The target is a DsrE family protein: MVFAVRHTDVMLKLLGTPHQSDLVTSALRLAQALLDEGAAVQVWACGDATALTCAAFGDSKPVNVAERTVDHPSTGTVIRELLTAYPDRLDWYVCRFCCAERGRSEQISEVVKRPPSQFWQHVRATDKVVAMGVC

The starting antibody Fv, numbered sequentially along each chain: VH: QVQLVQSGAEVKKPGASVKVSCKAFGYTFINSGIHWVRQAPGQGLEWVGWIDPNSGVTNYAQKFQGRVTMTRDTSISTAYMELSRLRSDDTAVYYCARNLNPRLALDIWGQGTMVTVSS VL: DIQMTQSPSSVSASVGDRVTIACRASESVDEDLNWYQQRPGKAPQLLIYAADSLYSGVPSRFSGSGSGTDFTLTINSLQPEDFATYYCQQSYVLPWTFGGGTKLEIK

Modelled complex:
């Protein structure tokens, strides 16, 4: 079965909690290093990693959420900056099931929710998969 | 500035072949899939197939399997669709269209190429 | 292949009206449903992707909704330039398939 997902050199499959700065730092620095080498990269965020790209509630409600906005939008801002800087070589996908299951259906507009039944499309479209995560 | 420009109209007899070109401007050609969609006069849109310009991998609608070939030349940012053993019901406007990555939608369309097959 | 069924096949409406167009998939396409506008003699143009996301430069009077098998396109406050044919299209799996189209005629 052949799919329309564009080709990438590397998929970073992320599974893990957004509160573990080592996982987040490692994933983003690896993505940046791959992009610096000219690679096309896709990210597939699953499980608690879907929180990295949740739309910040505080940006629409300035009084009540400043503290929470600082913690979450900082990481989401870095991800948005990477996507903006590398629109031709960086794609960010989030598992639709994991988002729904965890109440994270509101994702930033720069990422794409994909059903887990379509994960095979993404594997077939990439040369290498690097899985990173903690359960 | 992003656009797809197609080759001109063609008139063919049944049994012949046609090759339509689609040249990309204003973006990195290999980063977006190229789809081909046709529309017979007064009819709806029909997907013909797709090519990944980076890998050359293709997928064709079953209706066209064995008669259509999609290729590309990355050095001139151009995709091609060739349809062989033409029939009168292949008369249509043939569009190329770019996939809106990563969103899987067709955001930029060529102007269309009319292919007329008549005896 | 996933079959896409649009209704109605045509509709006549007046400037300022609200128009809705339905699209049904033969099996779930999740939210991978796009809407296109085609004016006579022109190539299609993307309006909505991912069921409800407005493409850049598209007027806000257009909106999409739905998931799974049932989707709608809504045009609020119809304008003369909205006279066109509208197509839904699933992008869940190859081959991508289109609905039969809905021709919108302005009275």

All structures and outcomes here were computed, not measured at the bench.

## Mutant 1

Heavy-chain Asn99Glu changed a CDR-H3 residue that only grazed target Ala4. The predicted binding call was a large loss against the start. No reliable pose emerged, so contacts could not explain it, though a longer, charged side chain may have fitted poorly.

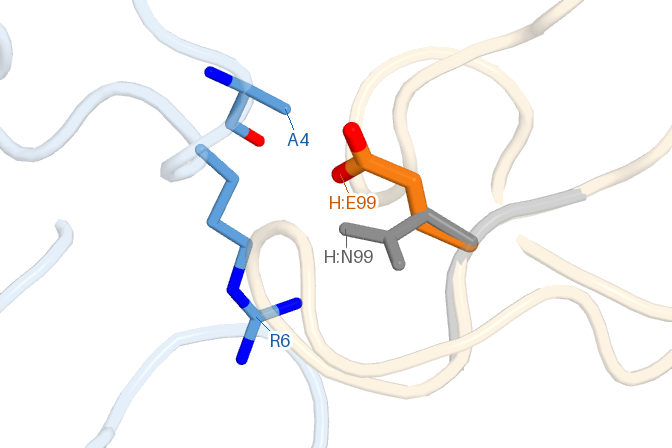
Heavy-chain Asn99Glu overlaid on the earlier pose, with the old side chain gray, the new one orange, and target Ala4 and Arg6 blue. Each close-up shows one of several predicted models, with close polar atoms joined by dashes; some don't hold up in repeat predictions, and the text doesn't count them.

## Mutant 2

Heavy-chain Asn31Pro replaced a CDR-H1 residue that hydrogen-bonded to target Arg6 and Asp88 and lay against the latter. What it did, basically, was boost predicted binding greatly, making this the running best. Proline kept the backbone bond to Arg6 and the Asp88 packing, and heavy-chain Ser55 now reached target His7. The site may prefer a nonpolar surface to an amide.

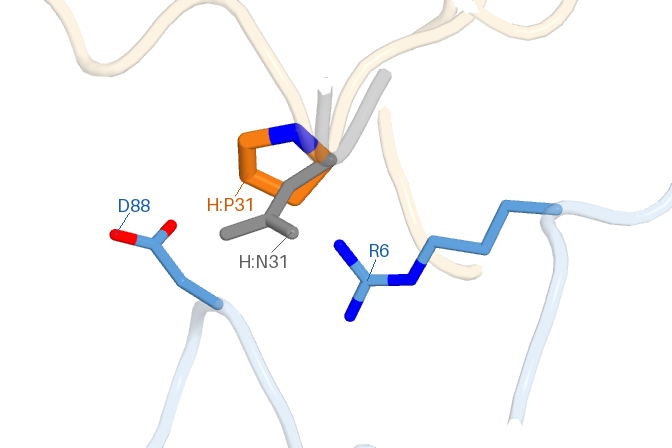
Heavy-chain Asn31Pro beside target Arg6 and Asp88.

## Mutant 3

Heavy-chain Pro31Asn/Val57Asp/Asn101Gly reversed that change and altered Val57, which had no stable contact, and Asn101, which leaned on target Arg6. Versus the running best, predicted binding was weaker. Asp57 met target Val2, but Asn31 lacked the Arg6 bond and Gly101 hardly reached Arg6. A looser grip on that arginine plausibly contributed.

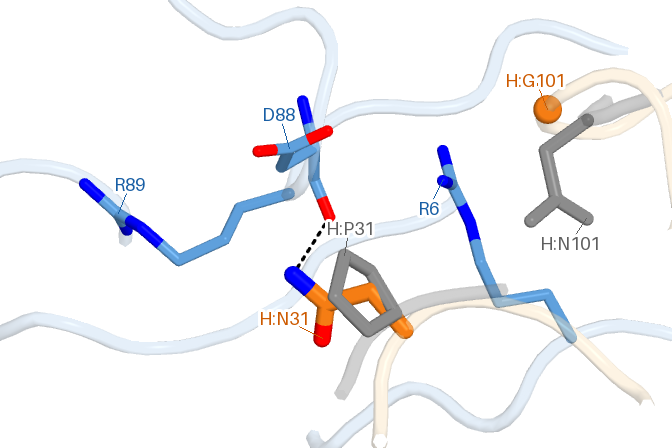
Heavy-chain Pro31Asn/Asn101Gly near target Arg6, Asp88 and Arg89.

## Mutant 4

Light-chain Tyr92Pro removed a CDR-L3 residue contacting target Pro115, Ser117 and Gln118. The binder's modelled hold was essentially unchanged, and tyrosine stayed. Proline only brushed Gln118, suggesting that the tyrosine's packing and hydrogen bonds added little net benefit.

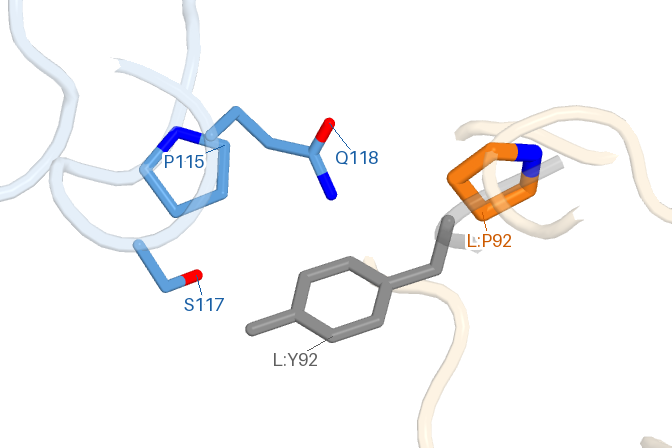
Light-chain Tyr92Pro with target Pro115, Ser117 and Gln118.

## Mutant 5

Light-chain Asp30Trp/Ser53Lys changed CDR-L1 Asp30, which salt-bridged target Arg96 and touched Pro115, and CDR-L2 Ser53, which had no lasting partner. Relative to the running best, the pair strengthened the predicted association and was carried forward. Trp30 lay against target Arg96 and Phe97, while Lys53 skimmed target Ser109. An indole can cover arginine's flat face, which may have helped, but neither change was tested alone.

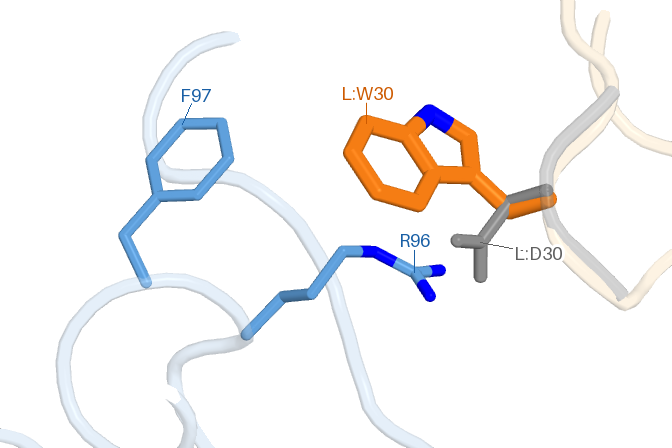
Light-chain Asp30Trp by target Arg96 and Phe97, with the old binder overlaid on the new pose.

## Mutant 6

Heavy-chain Trp50Met/Ser55Pro altered CDR-H2, where Trp50 covered target Ala4 and Val5, and Ser55 met target His7. The variant was predicted to perform worse than the running best. Met50 made no consistent contact, Pro55 scarcely reached His7, and heavy-chain Asp52 and Asn54 lost His7 too. Losing the large ring, distorting the loop, or both could account for this.

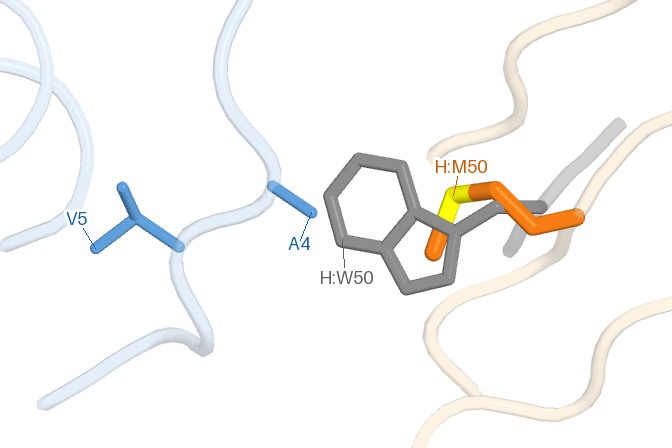
Heavy-chain Trp50Met beside target Ala4 and Val5.

## Mutant 7

Heavy-chain Pro31Met/Asn54Lys replaced the proline at target Arg6 and Asp88 and a CDR-H2 asparagine resting on target His7. The predicted binding call was no real change, so neither was kept. Met31 additionally reached target Ala40 and Arg89, and Lys54 salt-bridged target Asp9. The cost of ordering two flexible side chains may have offset these contacts.

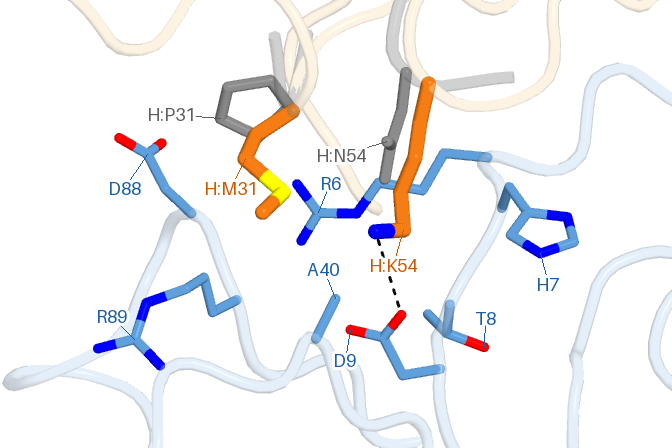
Heavy-chain Pro31Met/Asn54Lys among target Arg6, His7, Asp9, Ala40, Asp88 and Arg89.

## Mutant 8

Heavy-chain Pro31Phe put an aromatic ring at the same site by target Arg6 and Asp88. Basically, it left predicted binding as it was, and proline stayed. Phenylalanine preserved the backbone bond and added packing against target Ala40 and Arg89. The site appeared to accept larger nonpolar groups without rewarding size alone.

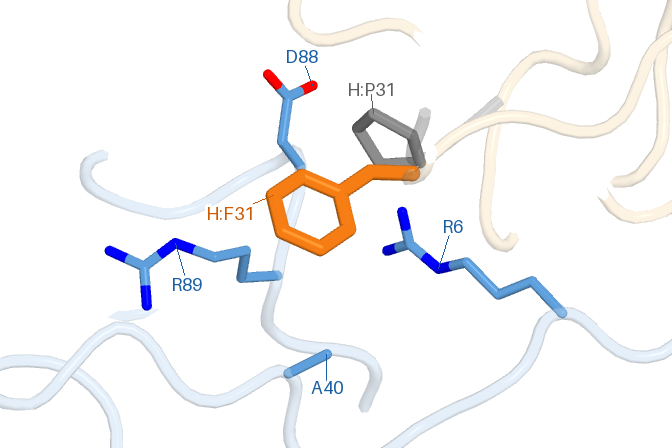
Heavy-chain Pro31Phe with target Arg6, Ala40, Asp88 and Arg89.

## Mutant 9

Heavy-chain Trp50Leu/Asn54Gly came with light-chain Leu94Lys. Trp50 had touched target Ala4 and Val5, and Asn54 target His7. Leu94 had lain along target Val2, Phe3 and Ala4, bonding backbone to backbone with Val2. Against the running best, modelled binding was far weaker.

The pose shifted: Leu50 met target Phe3, Gly54 had no regular partner, and Lys94 touched only target Met1. Hydrogen bonds to target Arg6 and His7 also disappeared. Putting a charge on this hydrophobic stretch probably hurt, although the three effects could not be separated.

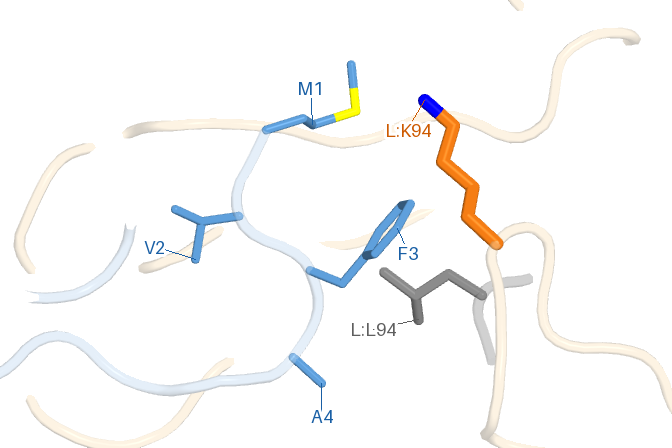
Light-chain Leu94Lys along target Met1 to Ala4.

## Mutant 10

Heavy-chain Leu104Gln changed a CDR-H3 residue just within reach of target Ala4 and Arg114. The binder's predicted hold was about the same, so leucine remained. Glutamine nestled against Ala4 and hydrogen-bonded to its backbone, perhaps only repaying the cost of stripping water from the amide.

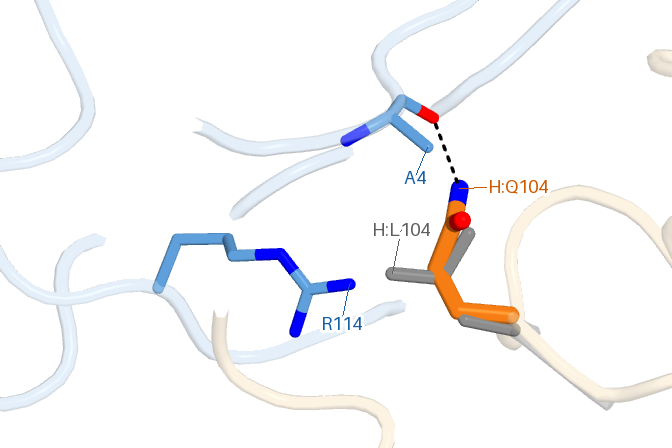
Heavy-chain Leu104Gln near target Ala4 and Arg114.

## Mutant 11

Heavy-chain Asp52Tyr and light-chain Leu94Val replaced an aspartate bonded to the target His7 backbone and the leucine lining target Val2 to Ala4. Relative to the running best, they greatly weakened the computed association. Tyr52 kept the His7 bond and pressed against target Arg6, but heavy-chain Pro31 lost its Arg6 bond. Val94 merely grazed target Met1 and Val2, without the backbone pairing. Crowding by tyrosine and valine's shorter reach were both plausible causes.

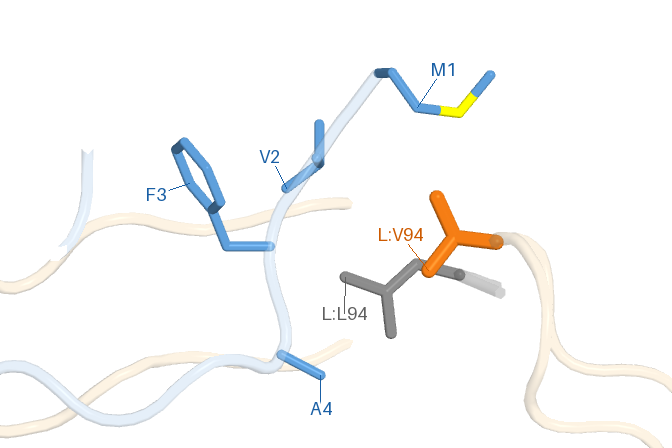
Light-chain Leu94Val along target Met1 to Ala4.

## Mutant 12

Heavy-chain Pro31Phe/Arg103His changed the proline at target Arg6 and Asp88, plus a CDR-H3 arginine that bonded to the target Ser109 and Val111 backbones and rested on Val112. The variant was predicted to do worse than the running best. His103 retained Ser109 and Val112 but lost Val111. Since Pro31Phe alone had been neutral, histidine was the likelier cause, at least in this pairing.

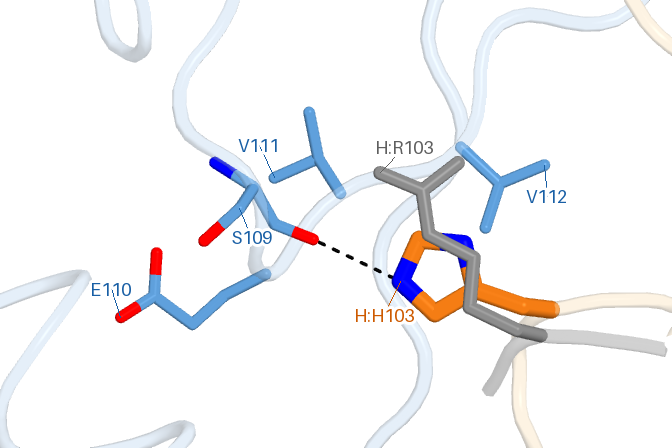
Heavy-chain Arg103His beside target Ser109 to Val112.

## Mutant 13

Heavy-chain Asn54Asp/Arg103Leu altered the asparagine on target His7 and that same arginine at target Ser109, Val111 and Val112. The computed binding call was no appreciable change, and the running best stood. Leu103 lost the arginine's contacts, while Asp54 hydrogen-bonded to His7 and heavy-chain Asn101 to target Asp91. Either these gains compensated, or the arginine's bonds mattered less than they appeared to.

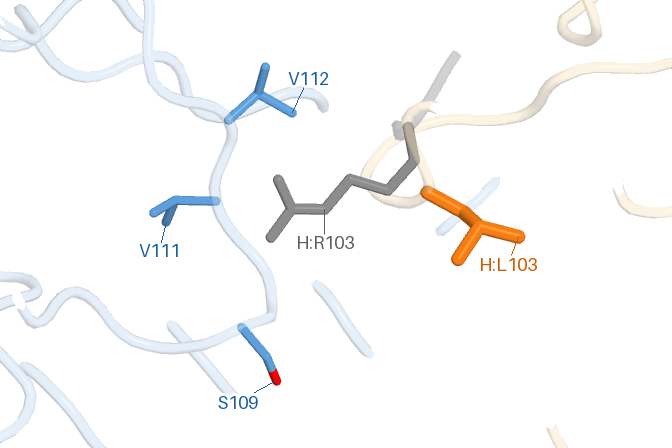
Heavy-chain Arg103Leu with target Ser109, Val111 and Val112.

## Mutant 14

Heavy-chain Pro31Phe/Asn54Lys/Leu104Asn changed the proline at target Arg6 and Asp88, the asparagine on target His7, and the leucine near target Ala4. What the trio did was boost predicted binding, and it became the running best.

Phe31 added target Ala40 and Arg89, Lys54 salt-bridged target Asp9, and Asn104 hydrogen-bonded to the Ala4 backbone. Light-chain Trp96 also met Ala4, while light-chain Trp30 left target Phe97. Identical or similar changes had been neutral earlier, so small benefits may have accumulated, or the shorter amide at 104 may have fitted better than glutamine.

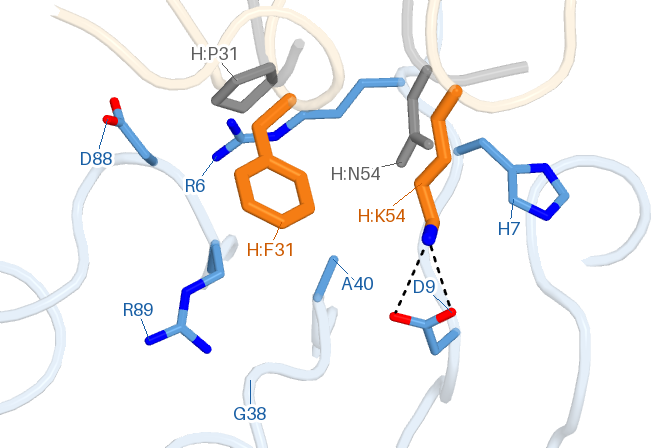
Heavy-chain Pro31Phe/Asn54Lys among target Arg6, His7, Asp9, Ala40, Asp88 and Arg89.

## Mutant 15

Heavy-chain Phe31Tyr/Ser55Gly/Arg103Ser changed the ring on target Ala40, Asp88 and Arg89, the serine on target His7, and the arginine at target Ser109, Val111 and Val112. The variant's predicted performance was on par with the running best, and it was not adopted. Tyr31 matched phenylalanine's contacts, Gly55 and Ser103 made only glancing ones, and light-chain Lys53 bonded to the target Ser109 backbone. Neither trimmed side chain seemed essential here.

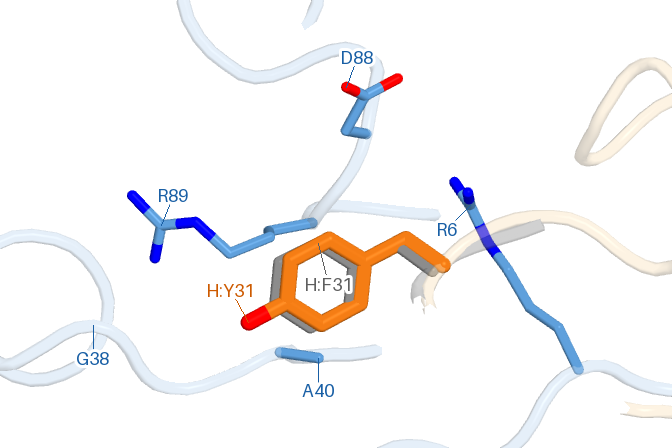
Heavy-chain Phe31Tyr with target Arg6, Gly38, Ala40, Asp88 and Arg89.

## What the predictions favored

Mutant 14 was the overall best, with far better predicted binding than the start. It carried heavy-chain Asn31Phe/Asn54Lys/Leu104Asn and light-chain Asp30Trp/Ser53Lys.

Its sequence: VH: QVQLVQSGAEVKKPGASVKVSCKAFGYTFIFSGIHWVRQAPGQGLEWVGWIDPKSGVTNYAQKFQGRVTMTRDTSISTAYMELSRLRSDDTAVYYCARNLNPRNALDIWGQGTMVTVSS VL: DIQMTQSPSSVSASVGDRVTIACRASESVWEDLNWYQQRPGKAPQLLIYAADKLYSGVPSRFSGSGSGTDFTLTINSLQPEDFATYYCQQSYVLPWTFGGGTKLEIK

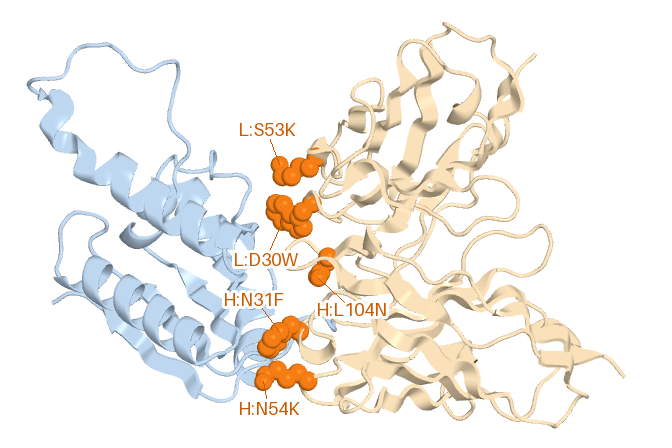
The final complex, with the target pale blue, the binder pale orange, and side chains differing from the start as orange spheres.

The predictions favored a binder that gripped the target's N-terminal stretch. That meant hydrophobic side chains, light-chain Leu94 and Trp96 and heavy-chain Trp50, around target Val2 to Ala4. It also meant hydrogen bonds from light-chain 94 and heavy-chain 31 and 52 to target Val2, Arg6 and His7, respectively.

Heavy-chain 31 did better with a largely nonpolar residue than with asparagine, and the best combination joined phenylalanine there with lysine at 54 and a short amide at 104. Beside target Arg96, light-chain Trp30 was favored, though it was only tested together with Lys53. Light-chain 92 tolerated proline, and heavy-chain 103 tolerated leucine or serine alongside other changes.

The models argued against glutamate at heavy-chain 99 and histidine at 103 paired with Phe31. They also disfavored combinations that shrank heavy-chain Trp50 or Asn101, enlarged heavy-chain Asp52, or made light-chain Leu94 shorter or charged.